Designing a minibinder against a Brevibacillus acyl-CoA thioesterase

An arginine stands out on a β-strand of the Brevibacillus acyl-CoA thioesterase, a long, positively charged side chain in an otherwise nonpolar stretch of sequence. This strand, a neighbouring helix and the nearby loops form the site for a 64-residue minibinder. All structures and binding effects described here come from computation and have not been measured.

Target sequence: MPFSPFEIRVQPEEIHDGHVNNVQYMAFLEQARQPWYHYFSRLGFRSFVARLQAEYKKEAFLGDVLLIHSSIERVGNTSFVLRQLIRNQRDELVLQAEVTFVAICARTGEKIRVPDELRQQA

Starting binder: SIEQDLKDLLQYMAELARSRGIPIDQIKVEVRSSFREIDDKEKLILQVKVTLGGGIYHIELVQQ

Predicted complex (target, then binder):
């Protein structure tokens, strides 16, 4: 289920100067969206990322366990927002983000109205 | 690639923030995607806004 937290244990290759490189958080967020992309496909539509906003809150370090919670924040006509929160093993907020998607038809690539099934998740 | 360009930019901005002692909770990143026709080809454009403390930086990345 895409609604389950996505777990990442911070590895040495993700560290720069003793802490997680800020760029690496973008990769973590993207990894956590993969179950959501499969879910969108099961609902019969594809998505395009029109906007991503990220606000960093705390550093993460080697050996930290990060949980990424992703949920539908808002649904417009042809767009919707996925909110992603990264918390560490102490339940502290590390980063928060909003990802704005445009829903498109898998067959034609044209914008479509966001399916009702997704609207129910808001 | 434009993805690598974005990564390089964000790495540079993170290093800049660190060198200026900017606390991590004063760092924000916004990326907006759009398409623009260049030389009869539709190319992806990323408009990147980085906030580092009181400084705001706007960078445009263009798909090659």
């Amino acid at each position: 289920m895409p609604f389950s937290p996505f777990e990442i244990r911070v590895q040495p290759e993700e560290i720069h100067d003793g802490h997680v490189n800020n760029v690496q958080y973008m990769a973590f967020l993207e990894q956590a969206r993969q179950p959501w992309y499969h879910y969108f496909s099961r609902l019969g539509f594809r998505s395009f990322v029109a906007r991503l906003q990220a606000e960093y809150k705390k550093e993460a370090f080697l050996g930290d366990v990060l949980l990424i919670h992703s949920s539908i924040e808002r649904v417009g006509n042809t767009s919707f927002v996925l909110r992603q929160l990264i918390r560490n093993q102490r339940d502290e907020l590390v980063l928060q983000a909003e990802v704005t998607f445009v829903a498109i038809c898998a067959r034609t690539g044209e914008k479509i109205r966001v399916p009702d099934e997704l609207r129910q998740q808001a | 690639s434009i993805e690598q360009d974005l990564k390089d930019l964000l790495q540079y901005m993170a290093e800049l923030a660190r060198s200026r002692g900017i606390p991590i909770d004063q760092i924000k990143v916004e990326v907006r995607s759009s398409f623009r026709e260049i030389d009869d080809k539709e190319k992806l454009i990323l408009q990147v806004k980085v906030t580092l403390g009181g400084g705001i930086y706007h960078i445009e990345l263009v798909q090659q």

The binder's first strand pairs with the target strand through backbone hydrogen bonds to Ala50, Leu52, Ala54 and Tyr56, while its helix lies against target His19, Asn21, Asn22 and Val23. Each variant is made from the best design so far, called the parent, and is compared with it.

Variant 1. R18S, in the binder's helix, makes predicted binding much weaker. Binder Arg18 lies against target His19 and forms a hydrogen bond with it. Serine is probably too short to do either, although the variant cannot be placed reliably on the target, so its contacts are unknown. The parent keeps arginine.

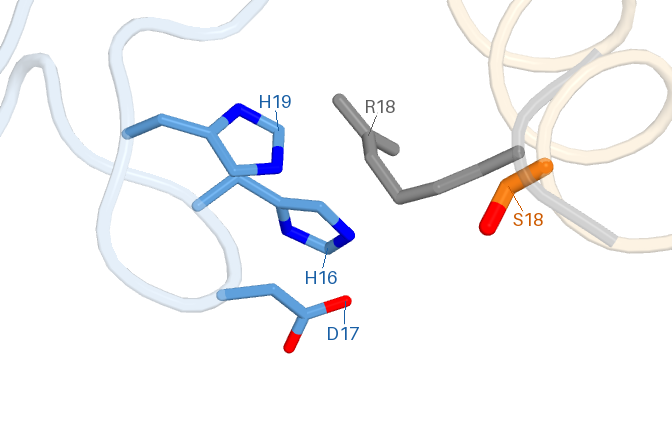
R18S laid onto the parent's pose, with the old side chain in gray, the new one in orange and target His16, Asp17 and His19 in blue. Throughout, dashed lines are the polar contacts of just the one model drawn; some don't hold up in repeat predictions, and the text doesn't count them.

Variant 2. I27L, in the binder's first strand, is computed to be unfavorable and is dropped. Like isoleucine, leucine touches target Tyr56 and pairs with its backbone. Nearby, binder Val29 loses contact with target Met26, while binder Lys28 gains one with target Gln53. Moving the side chain's branch point may shift how the strand sits.

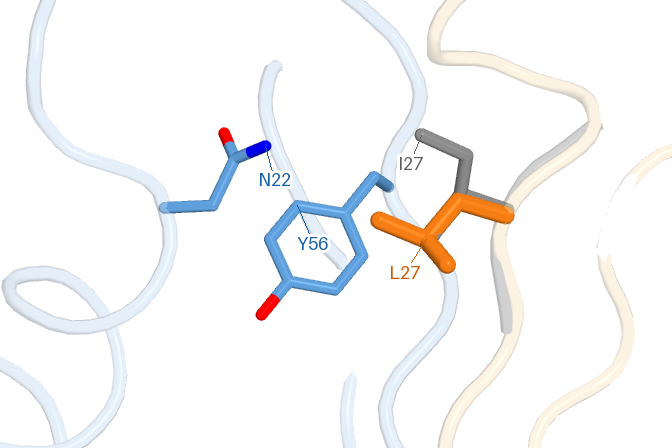
I27L beside target Asn22 and Tyr56.

Variant 3. With E30Q, in the middle of that strand, the modelled interaction gets far weaker. Binder Glu30 rests against target Arg51 and forms a salt bridge with it. No dependable pose emerges for the variant, but glutamine has nearly the same shape without the charge, which points to the lost salt bridge as the cause. Glutamate stays.

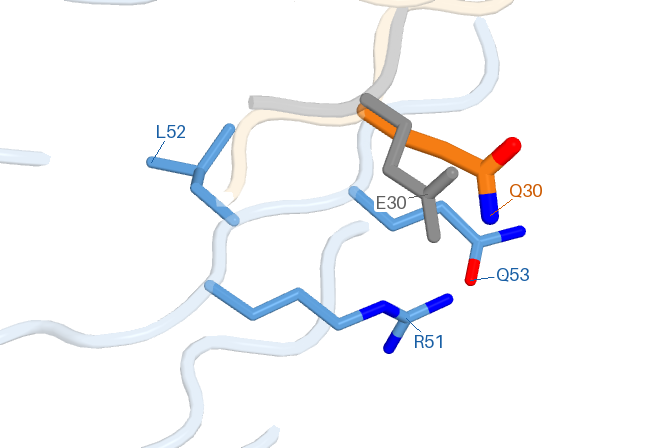
E30Q laid onto the parent's pose, with target Arg51, Leu52 and Gln53.

Variant 4. I24V, in the loop after the binder's helix, is predicted to be neutral. Isoleucine touches target Tyr56, Lys58 and Glu59, whereas valine, one carbon smaller, reaches only Lys58 and Glu59. The loop's contact with the tyrosine seems to add little, and the parent is unchanged.

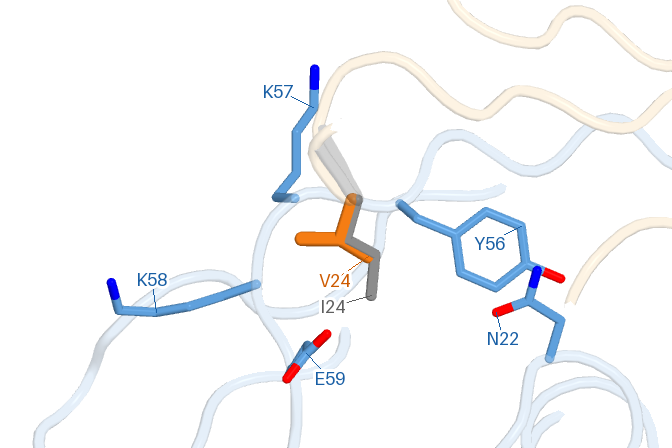
I24V with target Tyr56, Lys57, Lys58 and Glu59.

Variant 5. R32I, in the binder's first strand, is predicted to stabilize the complex. Binder Arg32 lies against target Arg51, putting two positive charges close together. Isoleucine only grazes target Ala50 and Arg51, so the gain plausibly comes from replacing a repelling charge with a β-branched side chain, a shape that suits strands. This variant becomes the parent.

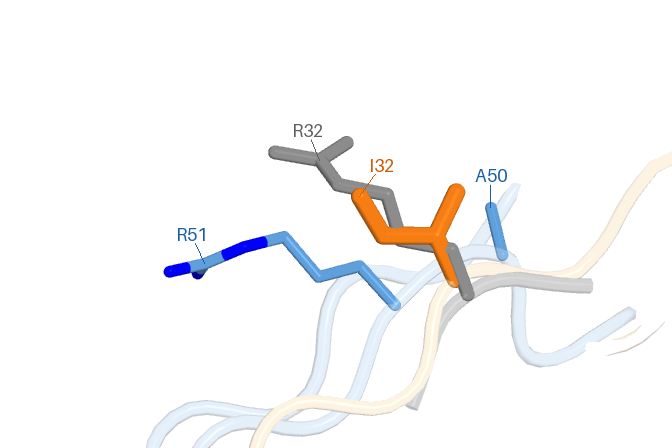
R32I opposite target Ala50 and Arg51.

Variant 6. Predicted binding is weaker with F35D, farther along the strand. Binder Phe35 rests on target Phe48, whereas aspartate finds no lasting partner. Binder Ser33 also loses its packing against target Phe48 and Ala50, though it gains a hydrogen bond to the Ala50 backbone. A small charged group probably suits this nonpolar patch poorly, and phenylalanine is retained.

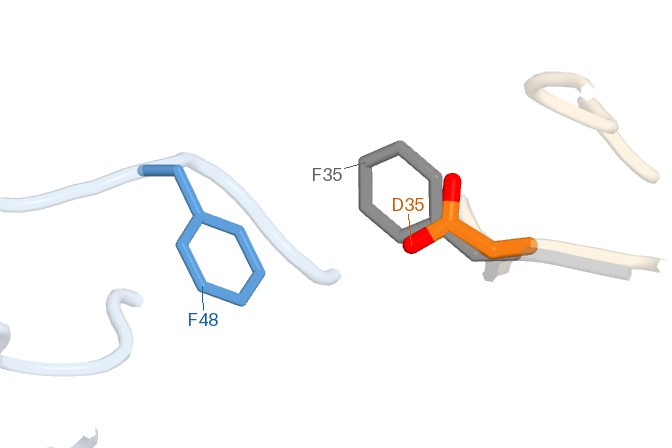
F35D beside target Phe48.

Variant 7. E30K is predicted to be strongly deleterious and is discarded. It replaces the binder's salt-bridge partner for target Arg51 with a positive charge. Repulsion is the likely explanation, but the variant's placement is too uncertain to show where the lysine goes.

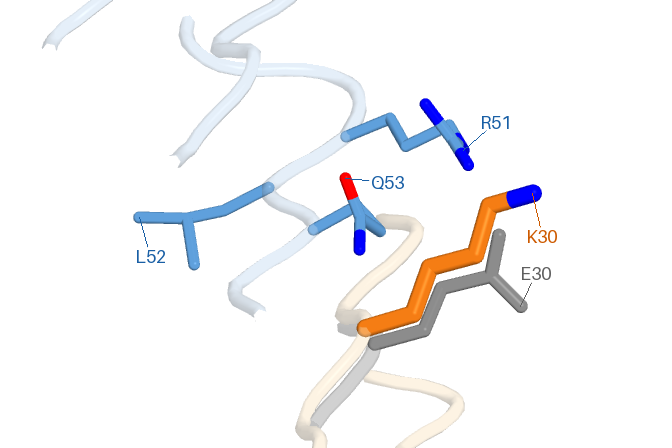
E30K superimposed on the parent's pose, near target Arg51, Leu52 and Gln53.

Variant 8. I32A is computed to be highly unfavorable. Both side chains merely brush target Ala50 and Arg51, and the only contact lost is binder Ser33 packing against Ala50, which hardly explains so large an effect. Alanine is also uncharged, so avoiding repulsion is evidently not enough. Isoleucine, which stays, may help hold the binder's strand in shape.

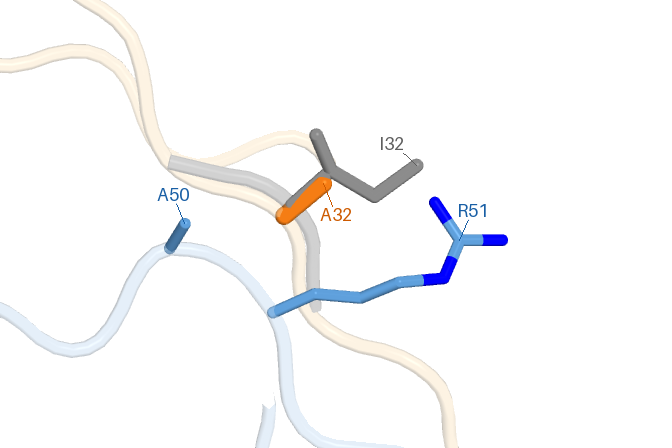
I32A opposite target Ala50 and Arg51.

Variant 9. With E30D, the modelled interaction gets stronger. Aspartate preserves the salt bridge to target Arg51 and adds a contact with target Gln53. Being shorter and less flexible than glutamate, it may present the same negative charge with a better fit across the paired strands. The new parent carries both R32I and E30D.

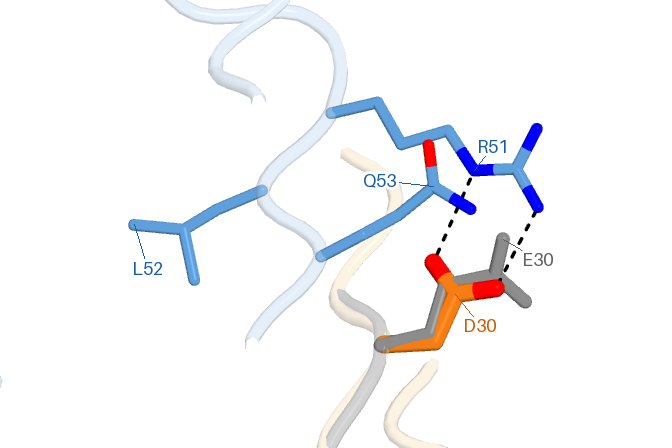
E30D with target Arg51, Leu52 and Gln53.

Variant 10. I24V, now made in this parent, leaves predicted binding about the same. This time valine keeps the contacts with target Tyr56, Lys58 and Glu59, and binder Glu15 gains a hydrogen bond to target His16 without evident benefit. Either branched side chain appears to serve, and the parent keeps isoleucine.

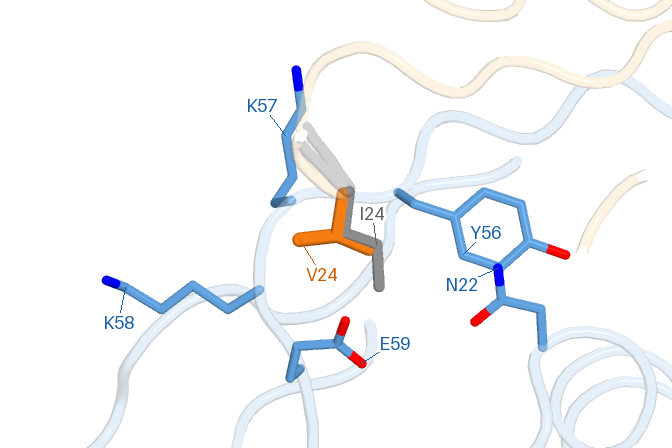
I24V near target Asn22 and the segment from Tyr56 to Glu59.

Variant 11. I27Y is predicted to be neutral. Tyrosine retains the packing and backbone hydrogen bond with target Tyr56 and also reaches target Asn22, while binder Lys7 loses touch with target Val23. The gain and loss may offset each other. The mutation is not carried forward.

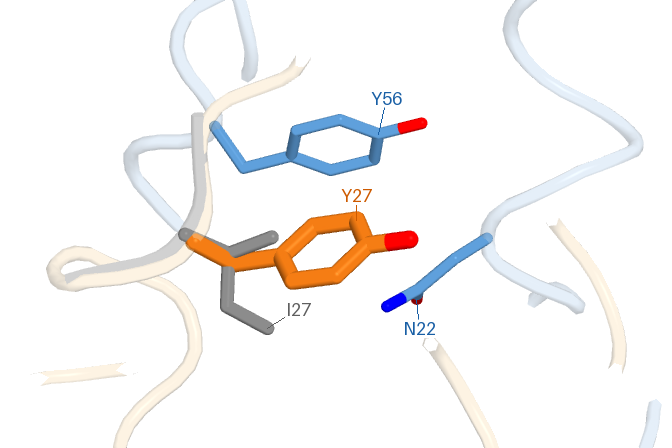
I27Y beside target Asn22 and Tyr56.

Variant 12. F35D, repeated in the parent that carries Asp30, is predicted to destabilize the complex. Again the contact with target Phe48 disappears, and binder Ser33 no longer packs against target Phe48 or Ala50. The same loss in two backgrounds supports the idea that the aromatic ring holds down this end of the strand. Phe35 remains.

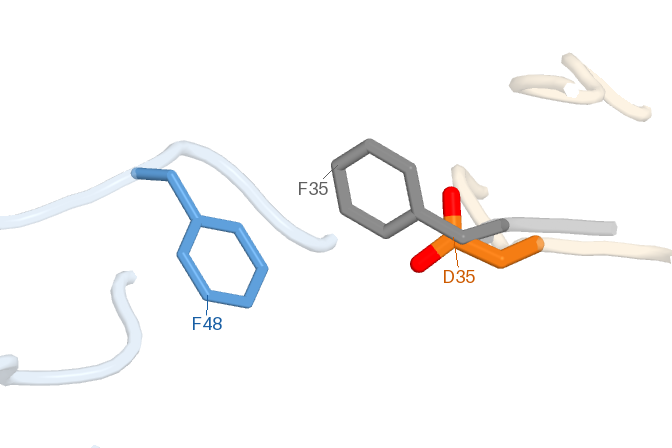
F35D and the neighbouring target Phe48.

Variant 13. V31M, in the binder's first strand, has little effect on the modelled interaction. The backbone hydrogen bond to target Leu52 persists, methionine adds packing against target Met26 and Leu52, and binder Val29 also meets Met26. The cost of ordering a flexible side chain may cancel the extra contact. Valine is kept.

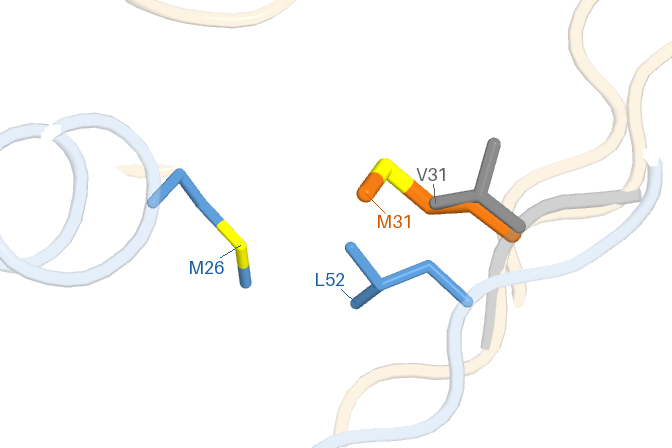
V31M with target Met26 and Leu52.

Variant 14. Predicted binding is essentially unchanged by K7R, in the binder's helix. Lysine and arginine both lie against target Val23, presumably through the hydrocarbon part of their side chains. The parent retains lysine.

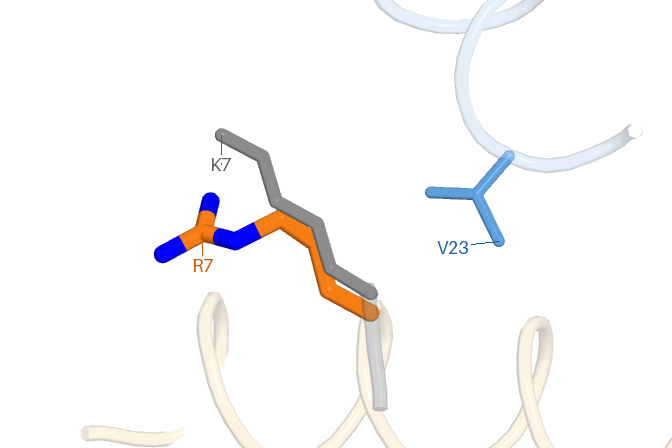
K7R beside target Val23.

Variant 15. A14F, also in the binder's helix, is predicted to be beneficial. Alanine touches only target Asn22, whereas phenylalanine reaches Asn22, Val23 and Tyr56. Binder Gln11 gains a contact with target Val23 as binder Leu10 loses one, and binder Val29 meets target Met26. The ring probably fills space between the target's helix and strand. This mutation joins the parent.

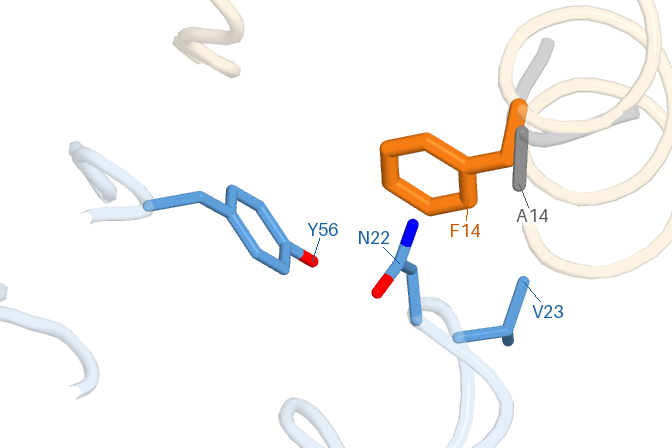
A14F with target Asn22, Val23 and Tyr56.

Variant 16. D40G, in a binder loop beyond the first strand, is computed to be neutral. Neither aspartate nor glycine makes a persistent contact with the target, which is consistent with a position outside the interface. The mutation is left out.

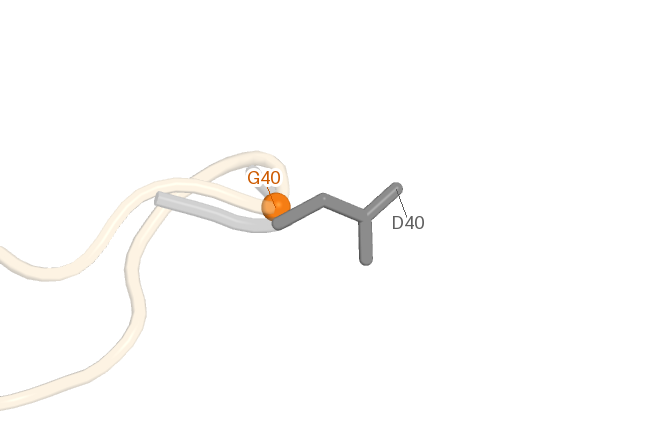
D40G, with no target residue near enough to be drawn.

The best design overall is variant 15, which combines A14F, E30D and R32I. Its predicted binding is much stronger than that of the starting binder, and its interface is modelled with confidence.

Final binder: SIEQDLKDLLQYMFELARSRGIPIDQIKVDVISSFREIDDKEKLILQVKVTLGGGIYHIELVQQ

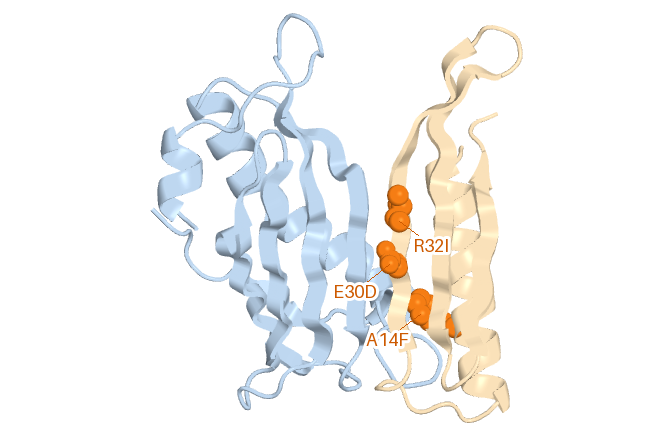
The final complex, with the target in pale blue, the binder in pale orange and the side chains changed by A14F, E30D and R32I as orange spheres.

For this target, the predictions favor a binder strand that pairs with the target's backbone through positions 27, 29, 31 and 33, with side chains suited to target Arg51. Binder position 30 needs a negative charge, with aspartate preferred to glutamate, while glutamine and lysine are very costly. Position 32 does best with isoleucine among the residues tried. Avoid arginine there, which brings like charges together, and alanine, which probably gives the strand too little support.

On either side of this centre, the predictions favor aromatic packing: binder Phe35 against target Phe48, where aspartate should be avoided, and binder Phe14 against target Asn22, Val23 and Tyr56. Binder Arg18 should keep its long, charged side chain, which hydrogen-bonds to target His19 and, in the final model, also forms a salt bridge with target Glu59. Binder position 27 accepts isoleucine or tyrosine but fares worse with leucine. Valine at 24, methionine at 31, arginine at 7 and glycine at 40 are all tolerated without predicted gain, even where they add contacts.